Our target is the energy transducer TonB from Burkholderiales, possibly just one domain of it: MTEGQVQYVRQPTPAFPSISRRLGESGKVVVGIYFSADGFAKRVVLQQSSGFDRLDKAALDAAITAQVTPIRRPGANAETMYLLAAPFNFVLN

Our starting binder is a nanobody of 113 residues: QVQLQESGGGLVQAGGSLRLSCAASGNISDFDPMGWYRQAPGKEREFVAAISWSGRTRYADSVKGRFTISRDNAKNTVYLQMNSLKPEDTAVYYCASFLDDYWGQGTQVTVSS

Computed backbone of the complex, before any changes:
Amino acid sequence: MTEGQVQYVRQPTPAFPSISRRLGESGKVVVGIYFSADGFAKRVVLQQSSGFDRLDKAALDAAITAQVTPIRRPGANAETMYLLAAPFNFVLN
Amino acid sequence: QVQLQESGGGLVQAGGSLRLSCAASGNISDFDPMGWYRQAPGKEREFVAAISWSGRTRYADSVKGRFTISRDNAKNTVYLQMNSLKPEDTAVYYCASFLDDYWGQGTQVTVSS
């Protein structure tokens, strides 16, 4: 729904927790970010856990920084929200 | 069973300052991002500011540079320092959690010209 008409103004970038690096924790987290038409996140939900609470929390913490270009759609009102699935890959090197 | 309680609203002259507080009680998650929204009569609720558990912040353009959000994790409280207030800042201000979607009852801020 949002890929071709929504661009990040501020793309969230989680910090890889240092404890997770030391413990060898890795994986993918998907956070659902609900944006209003003005492009600010109004709600975040965990759509896919990495299996590690620390990584999931890092992704959720970063998601609050997300901002997209304002969204203009016919029929939308101020209460319309747009869901963007935001994947975060925590890769050990 | 989480309760969010706002305080600090009131009547202030344009150019003045107010500090809002939002105390969270109950089993709110430590990592739940918190924020402030506002709603003027006859208008839709709009985003004001948000702060993550680690201290990352976001502001609406209309308040950037005038409002500062902060967090005291020991008191489980979020603050909104509002400086250089304008009549258009008049609204009911709501505290909200982003992950668990809890909302406070709101506190009125009225800025006279």
């Amino acid at each position: 729904m949002t890929e071709g008409q929504v661009q990040y103004v501020r793309q969230p970038t989680p910090a890889f927790p240092s404890i997770s690096r030391r413990l060898g924790e890795s994986g993918k987290v998907v956070v659902g970010i609900y944006f209003s038409a003005d492009g600010f996140a109004k709600r975040v939900v965990l759509q896919q856990s990495s299996g590690f609470d620390r990584l999931d929390k890092a992704a959720l913490d970063a998601a609050i920084t997300a901002q997209v270009t304002p969204i203009r759609r016919p029929g939308a009102n101020a209460e319309t929200m747009y869901l963007l699935a935001a994947p975060f890959n925590f890769v050990l090197n | 069973q989480v309760q969010l309680q706002e305080s600090g609203g009131g009547l202030v002259q344009a150019g003045g300052s107010l500090r809002l507080s939002c105390a969270a009680s109950g089993n709110i998650s430590d990592f739940d991002p918190m924020g402030w929204y506002r709603q003027a009569p006859g208008k839709e609720r709009e985003f004001v500011a948000a702060i993550s558990w680690s201290g990352r912040t976001r502001y609406a353009d209309s308040v950037k540079g005038r409002f500062t959000i902060s967090r005291d994790n020991a008191k489980n409280t979020v603050y909104l320092q509002m400086n250089s207030l304008k009549p258009e800042d008049t609204a009911v201000y709501y505290c909200a959690s982003f992950l668990d979607d809890y909302w406070g009852q709101g506190t009125q801020v009225t800025v006279s010209s």

Numbering runs sequentially along each chain, with no antibody scheme. Every structure here is a prediction, and every verdict on binding is inferred from those structures, with nothing measured.

The site combines a target helix carrying Lys57, Leu60, Asp61, Ile64 and Thr65, a strand carrying Lys42, Arg43 and Val44, and loops that supply Arg10, Phe40 and Gln67. At the outset, the nanobody's CDR1 and CDR2 face the helix, CDR3 meets the strand, and the framework rests against Phe40, Lys42 and Ala78. Each mutant is compared with the best design so far, which we call the parent sequence.

We begin in CDR2 with Arg56Leu and Arg58Asn, and the result is a predicted gain. Arg56 had a salt bridge to target Asp61 and a hydrogen bond to the backbone of target Thr13; leucine gives these up and simply lies against Asp61 and Thr65. Arg58 bonded to target Gln67, but sat close to the like charge of target Arg10. Asparagine is neutral and hydrogen-bonds to the target backbone at Ile64, Thr65 and Ala66. Relief of repulsion plausibly helps, though we cannot divide the credit. Both substitutions enter the parent sequence.

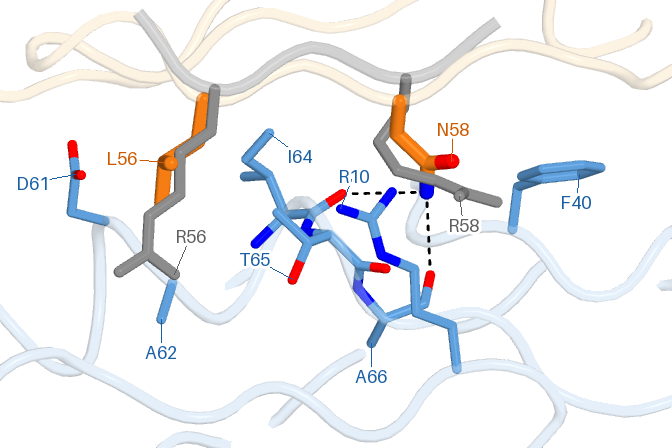
Arg58Asn and Arg56Leu near target Arg10, Asp61 and Thr65, with old side chains gray, new ones orange and target residues blue. Throughout, dashed lines are the polar contacts of just the one model drawn; only those that persist from model to model count as bonds in the text.

Next come Ala50Gly in CDR2 and Leu99Ser in CDR3, and this mutant is predicted to bind worse. Ala50 only grazed target Ile64, and Leu99 brushed the strand and target Leu60. The mutant cannot be placed reliably, so we have no new contacts to read. Both substitutions remove nonpolar surface, which may matter even where contact is light. We keep the parent sequence.

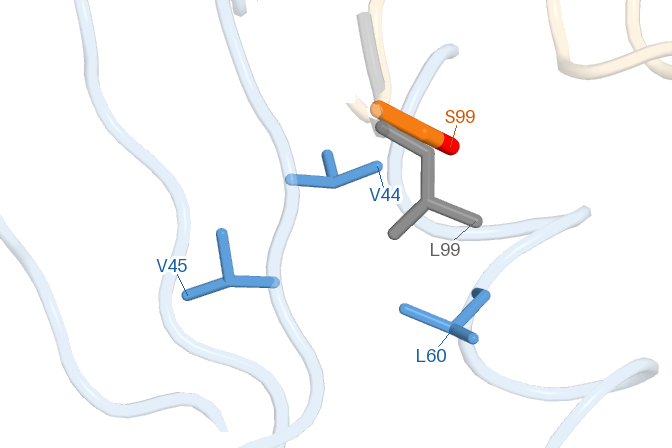
Leu99Ser beside target Val44, Val45 and Leu60.

Phe98Leu, alone in CDR3, scores above the parent sequence. Phenylalanine lay against target Ala41, Lys42 and Ile64, while its backbone hydrogen-bonded to that of target Val44. Leucine keeps the backbone bond and the Lys42 contact, and neighboring Leu99 now settles against Val44. Perhaps the smaller side chain lets the loop sit more comfortably along the strand. Leu98 is carried forward.

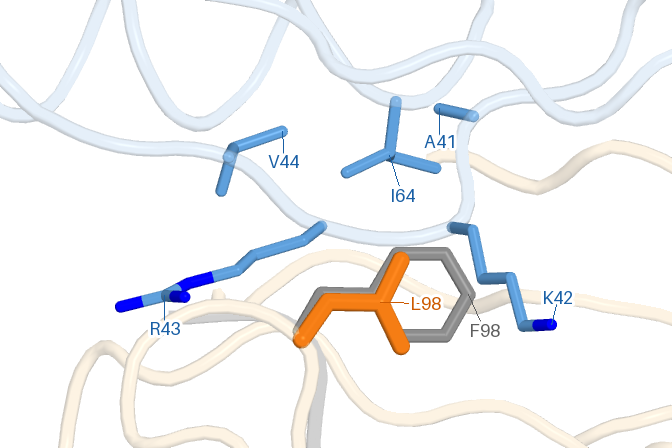
Phe98Leu among target Ala41, Lys42, Val44 and Ile64.

In CDR1, Pro33Gly brings a predicted gain. Proline pressed against target Val44 and Ile64, whereas glycine hardly reaches Ile64. Elsewhere, binder Asp30 forms a salt bridge with target Lys57, Leu98 reaches Ile64, and Asn58 bonds to target Gln67, although Leu56 loosens from the helix and Asn58 loses its bond to the Ile64 backbone. Removing the rigid ring may give the loops room to settle. Gly33 stays.

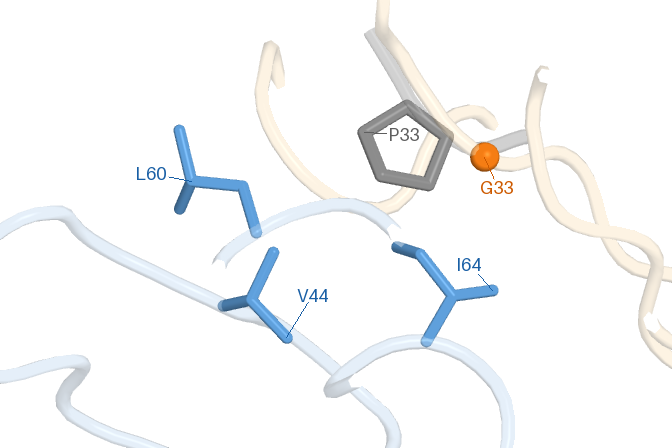
Pro33Gly near target Val44, Leu60 and Ile64.

Combining Asp32Tyr, Leu56Arg and Leu98Arg produces a large predicted loss, with no dependable binding arrangement. Asp32 had no steady contact, and Leu56 only skimmed the helix. Leu98, however, lay between target Lys42 and Ile64. Arginine there would bring positive charge into a partly nonpolar spot beside a lysine, making it a reasonable suspect, though it is not tested alone. The parent sequence stands.

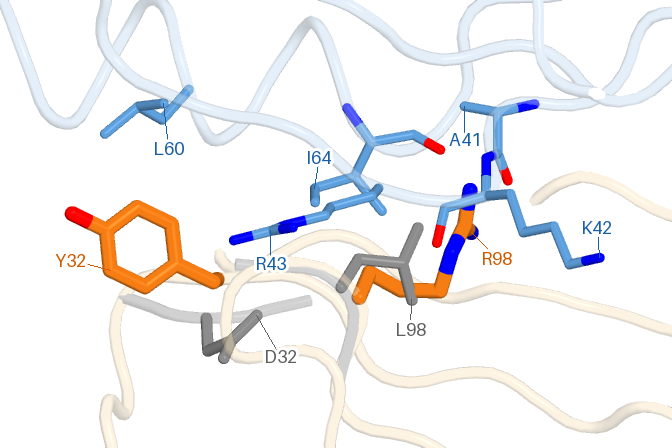
Leu98Arg and Asp32Tyr, with the mutant laid onto the earlier design's pose, near target Lys42, Arg43 and Ile64.

With Phe31Gln, Trp53Arg and Leu99Tyr, the mutant scores far below the parent sequence. Phe31 covered target Lys57 and Leu60, and glutamine keeps only Lys57. Arg53 preserves the backbone hydrogen bond that tryptophan made to target Asp61. Tyr99 extends the contact from target Val44 to Val45 and Leu60, while Asn58 loses its bond to target Gln67. Losing nonpolar cover at position 31 may be costly, but the contacts do not single out a cause. None of these is retained.

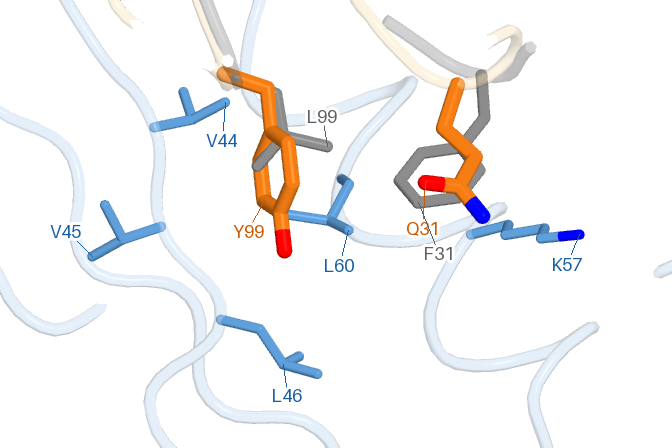
Leu99Tyr and Phe31Gln near target Val44, Val45, Lys57 and Leu60.

Now take Phe31Trp, Asn58Tyr and Leu98Ile, which together are predicted to bind far worse. The model finds no convincing placement. Tryptophan adds bulk against target Lys57 and Leu60, tyrosine replaces the small amide that bonded to target Thr65 and Gln67, and isoleucine branches right beside the backbone that pairs with target Val44. Any of these could spoil the fit, and we set all three aside.

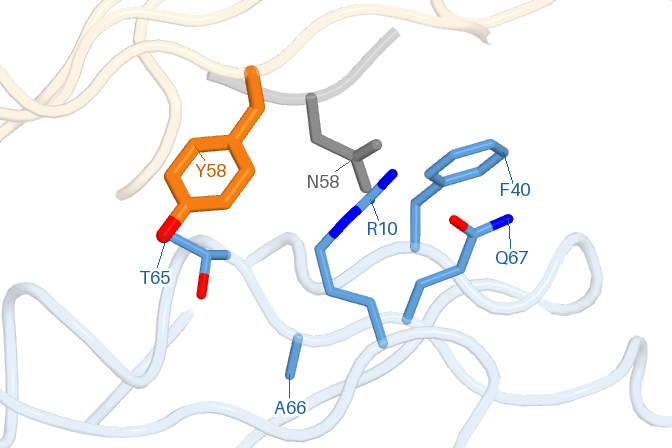
Asn58Tyr among target Arg10, Phe40, Thr65 and Gln67.

Back in CDR1, Asp30Glu with Gly33Ala gives a large predicted loss. Glutamate keeps the salt bridge to target Lys57, and alanine makes fuller contact with target Ile64 than glycine did. Binder Leu56 gains target Thr65, and Asn58 loses its bond to Gln67. These modest shifts hardly explain so large a drop. Since glycine also scored above proline, position 33 may need its flexibility or small size. Asp30 and Gly33 remain.

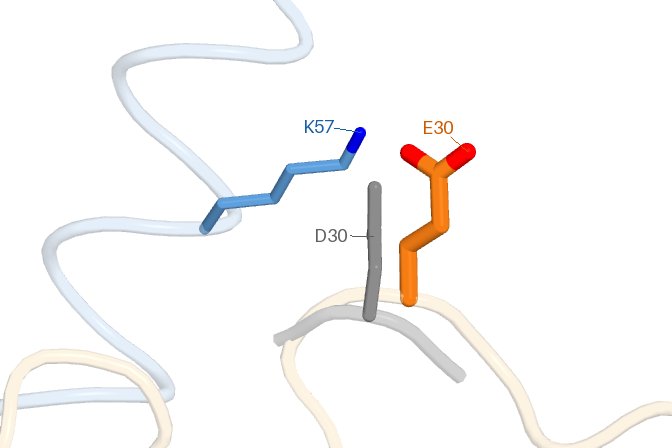
Asp30Glu beside target Lys57.

The CDR3 pair Leu99Val and Asp100Glu is predicted to bind better. Valine rests against target Val44 just as leucine did, and neither acid at position 100 holds a steady contact. The contacts therefore leave this gain unexplained. Both substitutions join the parent sequence.

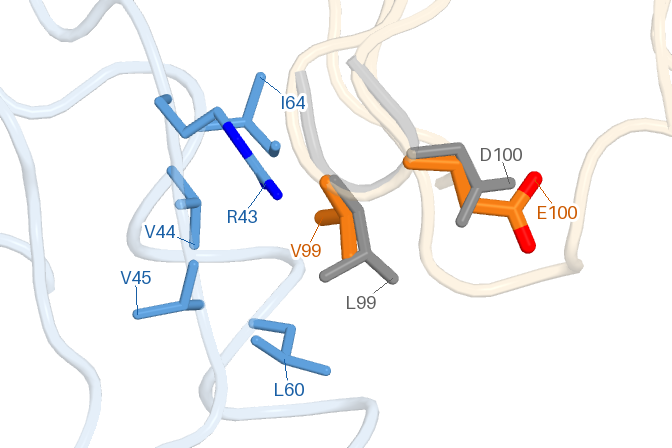
Leu99Val and Asp100Glu near target Arg43, Val44 and Leu60.

Ile51Trp in CDR2, together with Val99Ile, scores far below the parent sequence, and the mutant has no trustworthy position on the target. Ile51 only brushed target Ile64, while Val99 lay against target Val44. Isoleucine is a small step from valine, so suspicion falls more naturally on the bulky tryptophan, which might distort CDR2. That remains an inference, and neither is kept.

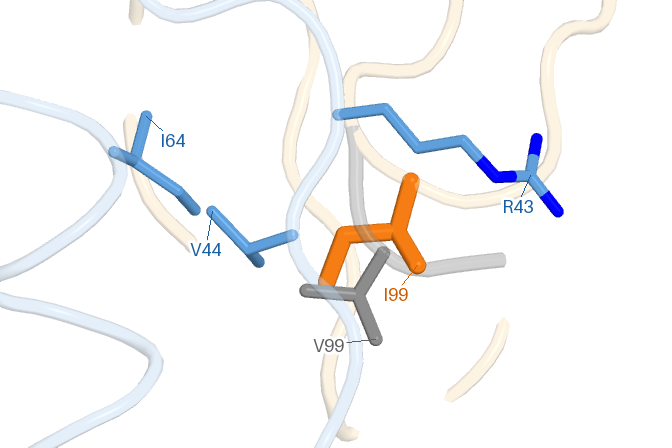
Val99Ile near target Arg43, Val44 and Ile64.

Asn58Asp, on its own, causes a large predicted loss. Asparagine sat against target Arg10, Phe40 and Thr65 and hydrogen-bonded to Gln67; with aspartate, no reliable complex emerges. You might expect an acid to suit Arg10. But aspartate, although nearly the same shape, cannot donate a side-chain hydrogen bond and is costly to shield from water. This pocket seems to prefer the neutral amide, so Asn58 stays.

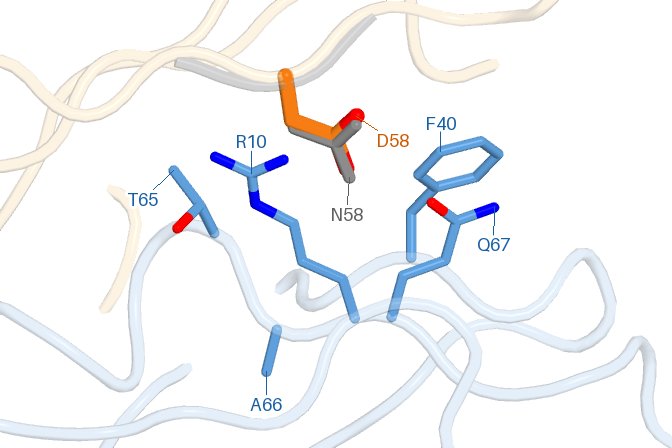
Asn58Asp, with the mutant laid onto the earlier design's pose, among target Arg10, Phe40, Thr65 and Gln67.

Leu98Thr with Val99Pro is predicted to bind far worse. Threonine keeps target Lys42 but loses Ala41, Ile64 and the backbone hydrogen bond to Val44. Proline contacts target Arg43 in place of Val44, and binder Asp101 and Trp103 also lose their packing against the strand. A shorter polar residue followed by a rigid ring probably pulls CDR3 out of alignment. The parent sequence is unchanged.

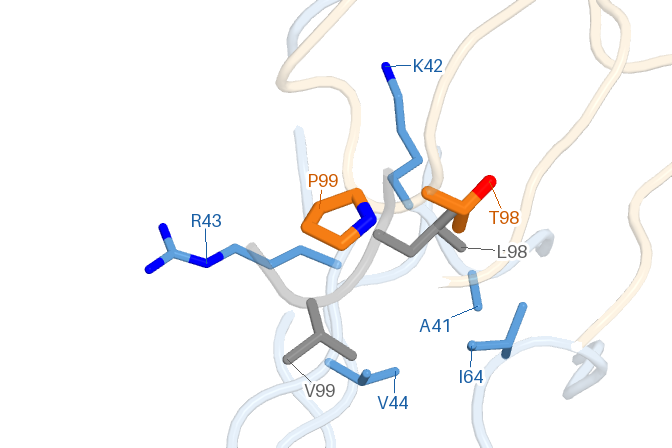
Leu98Thr and Val99Pro near target Lys42, Arg43, Val44 and Ile64.

For Phe31Leu, Val99Tyr and Asp101Gln together, we get a predicted gain. Leu31 covers target Lys57 and Leu60 as phenylalanine did. Tyr99 keeps target Val44 and also reaches Leu60, spanning strand and helix. Gln101 gives up aspartate's salt bridge with target Arg43, but stays against that residue and hydrogen-bonds to the backbone of target Lys42. Tyr99 appeared earlier in a losing mutant, so its company evidently matters, and no single substitution gets the credit. All three go forward.

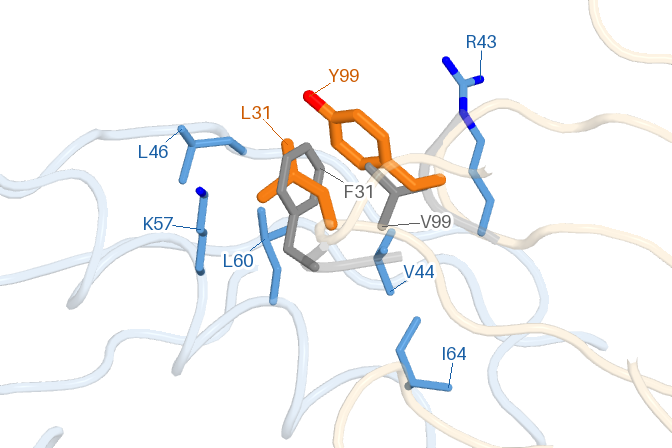
Val99Tyr and Phe31Leu near target Val44, Lys57 and Leu60.

The single substitution Gln101Glu scores far below the parent sequence. Glutamate restores a salt bridge with target Arg43, but loses the hydrogen bond to the backbone of Lys42. Glutamine's amide can donate to a backbone carbonyl, and a carboxylate cannot. That bond appears to be worth more here than the charge pair, which also fits the earlier move away from aspartate. We keep Gln101.

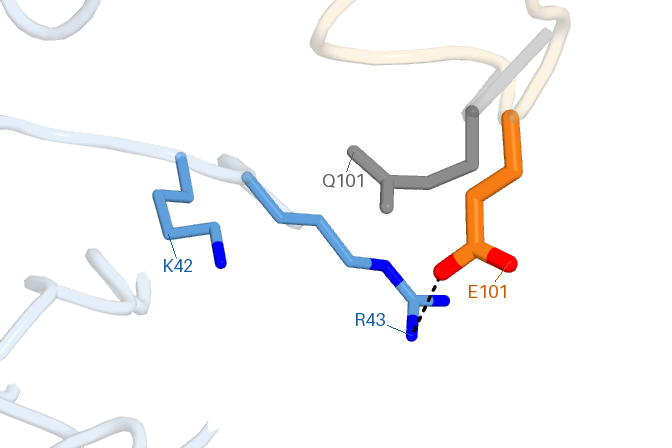
Gln101Glu beside target Lys42 and Arg43.

In CDR2, Ser52Tyr and Trp53Lys lead to a large predicted loss. Ser52 hydrogen-bonded to target Asp61 and nestled against Ile64, and the backbone of Trp53 also held Asp61. The mutant docks differently, with Tyr52 meeting target Glu25 and Phe52, and Lys53 making no steady contact. Tyrosine is probably too large for serine's place against the helix. Neither substitution is adopted.

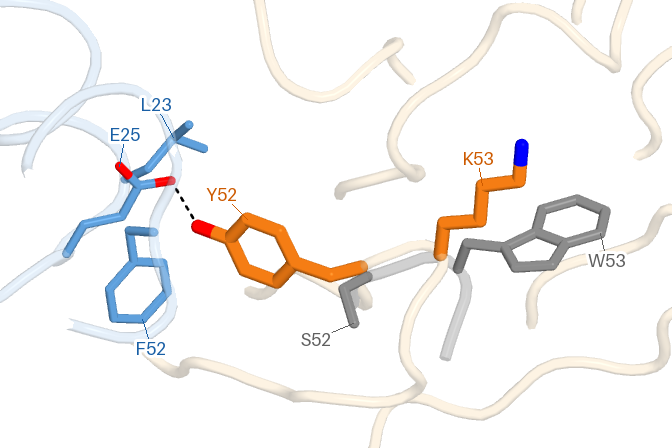
Ser52Tyr and Trp53Lys, with the old binder laid onto the new pose, near target Leu23, Glu25 and Phe52.

A mutant carrying Asp30Arg, Ser52Gly and Tyr59Lys is predicted to bind far worse. Arg30 loses aspartate's salt bridge with target Lys57, as you would expect from reversing the charge. Gly52 has no hydroxyl to offer target Asp61, and position 59 only grazes target Phe40 either way. Binder Asn58 also lets go of Gln67. The lost polar links to the helix probably outweigh small gains elsewhere, and the parent sequence holds.

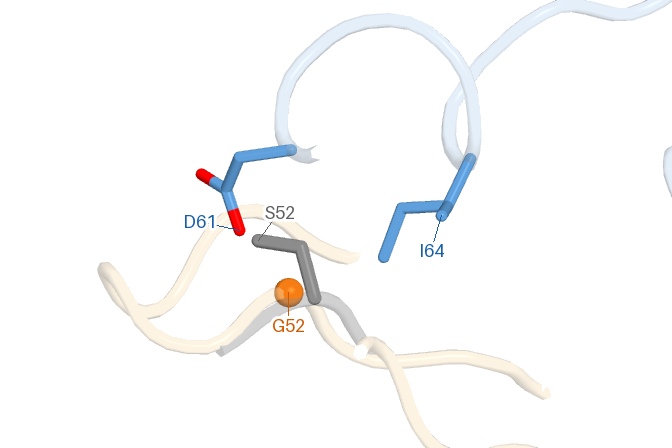
Ser52Gly beside target Asp61 and Ile64.

Leu31Ile with Leu98Arg scores far below the parent sequence and cannot be docked with confidence. Leu31 lay over target Lys57 and Leu60, and Leu98 sat among target Ala41, Lys42 and Ile64. Both mutants containing Arg98 fare badly, which strengthens the case against positive charge there, although isoleucine's different branching could contribute. Both leucines stay.

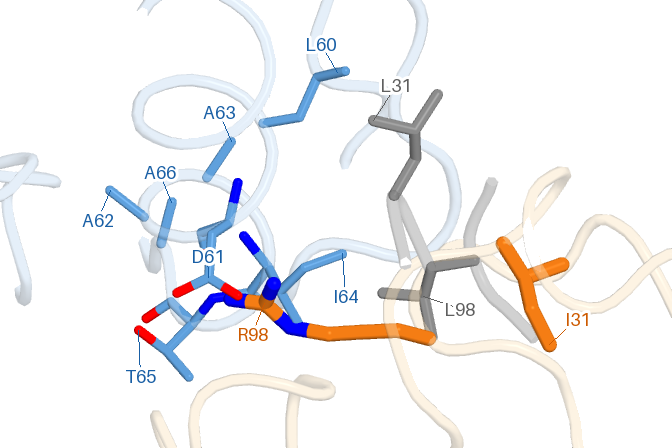
Leu98Arg and Leu31Ile, with the mutant laid onto the earlier design's pose, near target Leu60, Asp61 and Ile64.

The best design overall therefore carries Phe31Leu, Pro33Gly, Arg56Leu, Arg58Asn, Phe98Leu, Leu99Tyr, Asp100Glu and Asp101Gln. It is predicted to bind far better than the starting nanobody, and its interface is modelled with confidence.

Here is its sequence: QVQLQESGGGLVQAGGSLRLSCAASGNISDLDGMGWYRQAPGKEREFVAAISWSGLTNYADSVKGRFTISRDNAKNTVYLQMNSLKPEDTAVYYCASLYEQYWGQGTQVTVSS

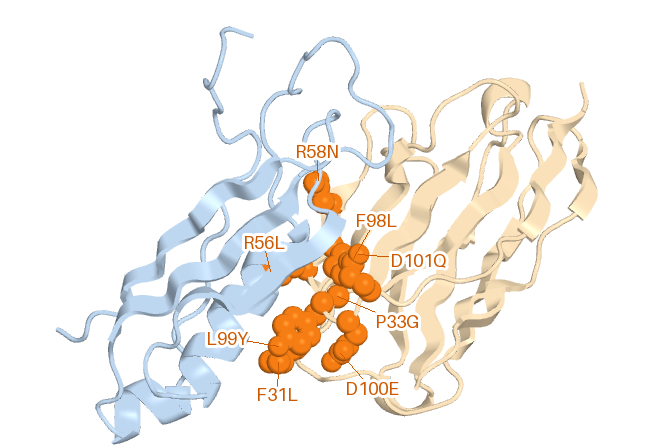
The whole final complex, with the target pale blue, the binder pale orange and the side chains that differ from the start as orange spheres.

So what does this target want? Along its helix, the predictions favor binder Asp30 opposite Lys57, a nonpolar residue such as Leu31 over Leu60, and glycine at position 33. Target Asp61 is held by the small hydroxyls of Ser52 and Ser54 and by the CDR2 backbone. Along the strand, they favor Leu98, with its backbone paired to target Val44, and a residue at 99 that covers Val44, as tyrosine does while reaching Leu60. Framework Tyr37, Glu44, Phe47 and Trp103 complete the surface against target Phe40, Lys42 and Ala78.

The clearest preference is for neutral amides at binder positions 58 and 101, where the matching acid alone brings a large predicted loss despite a nearby target arginine. With less certainty, because these substitutions came in groups, the predictions argue against bulk at 51, 52 and 58, positive charge at 30 and 98, and changes that break CDR3's backbone pairing with the strand.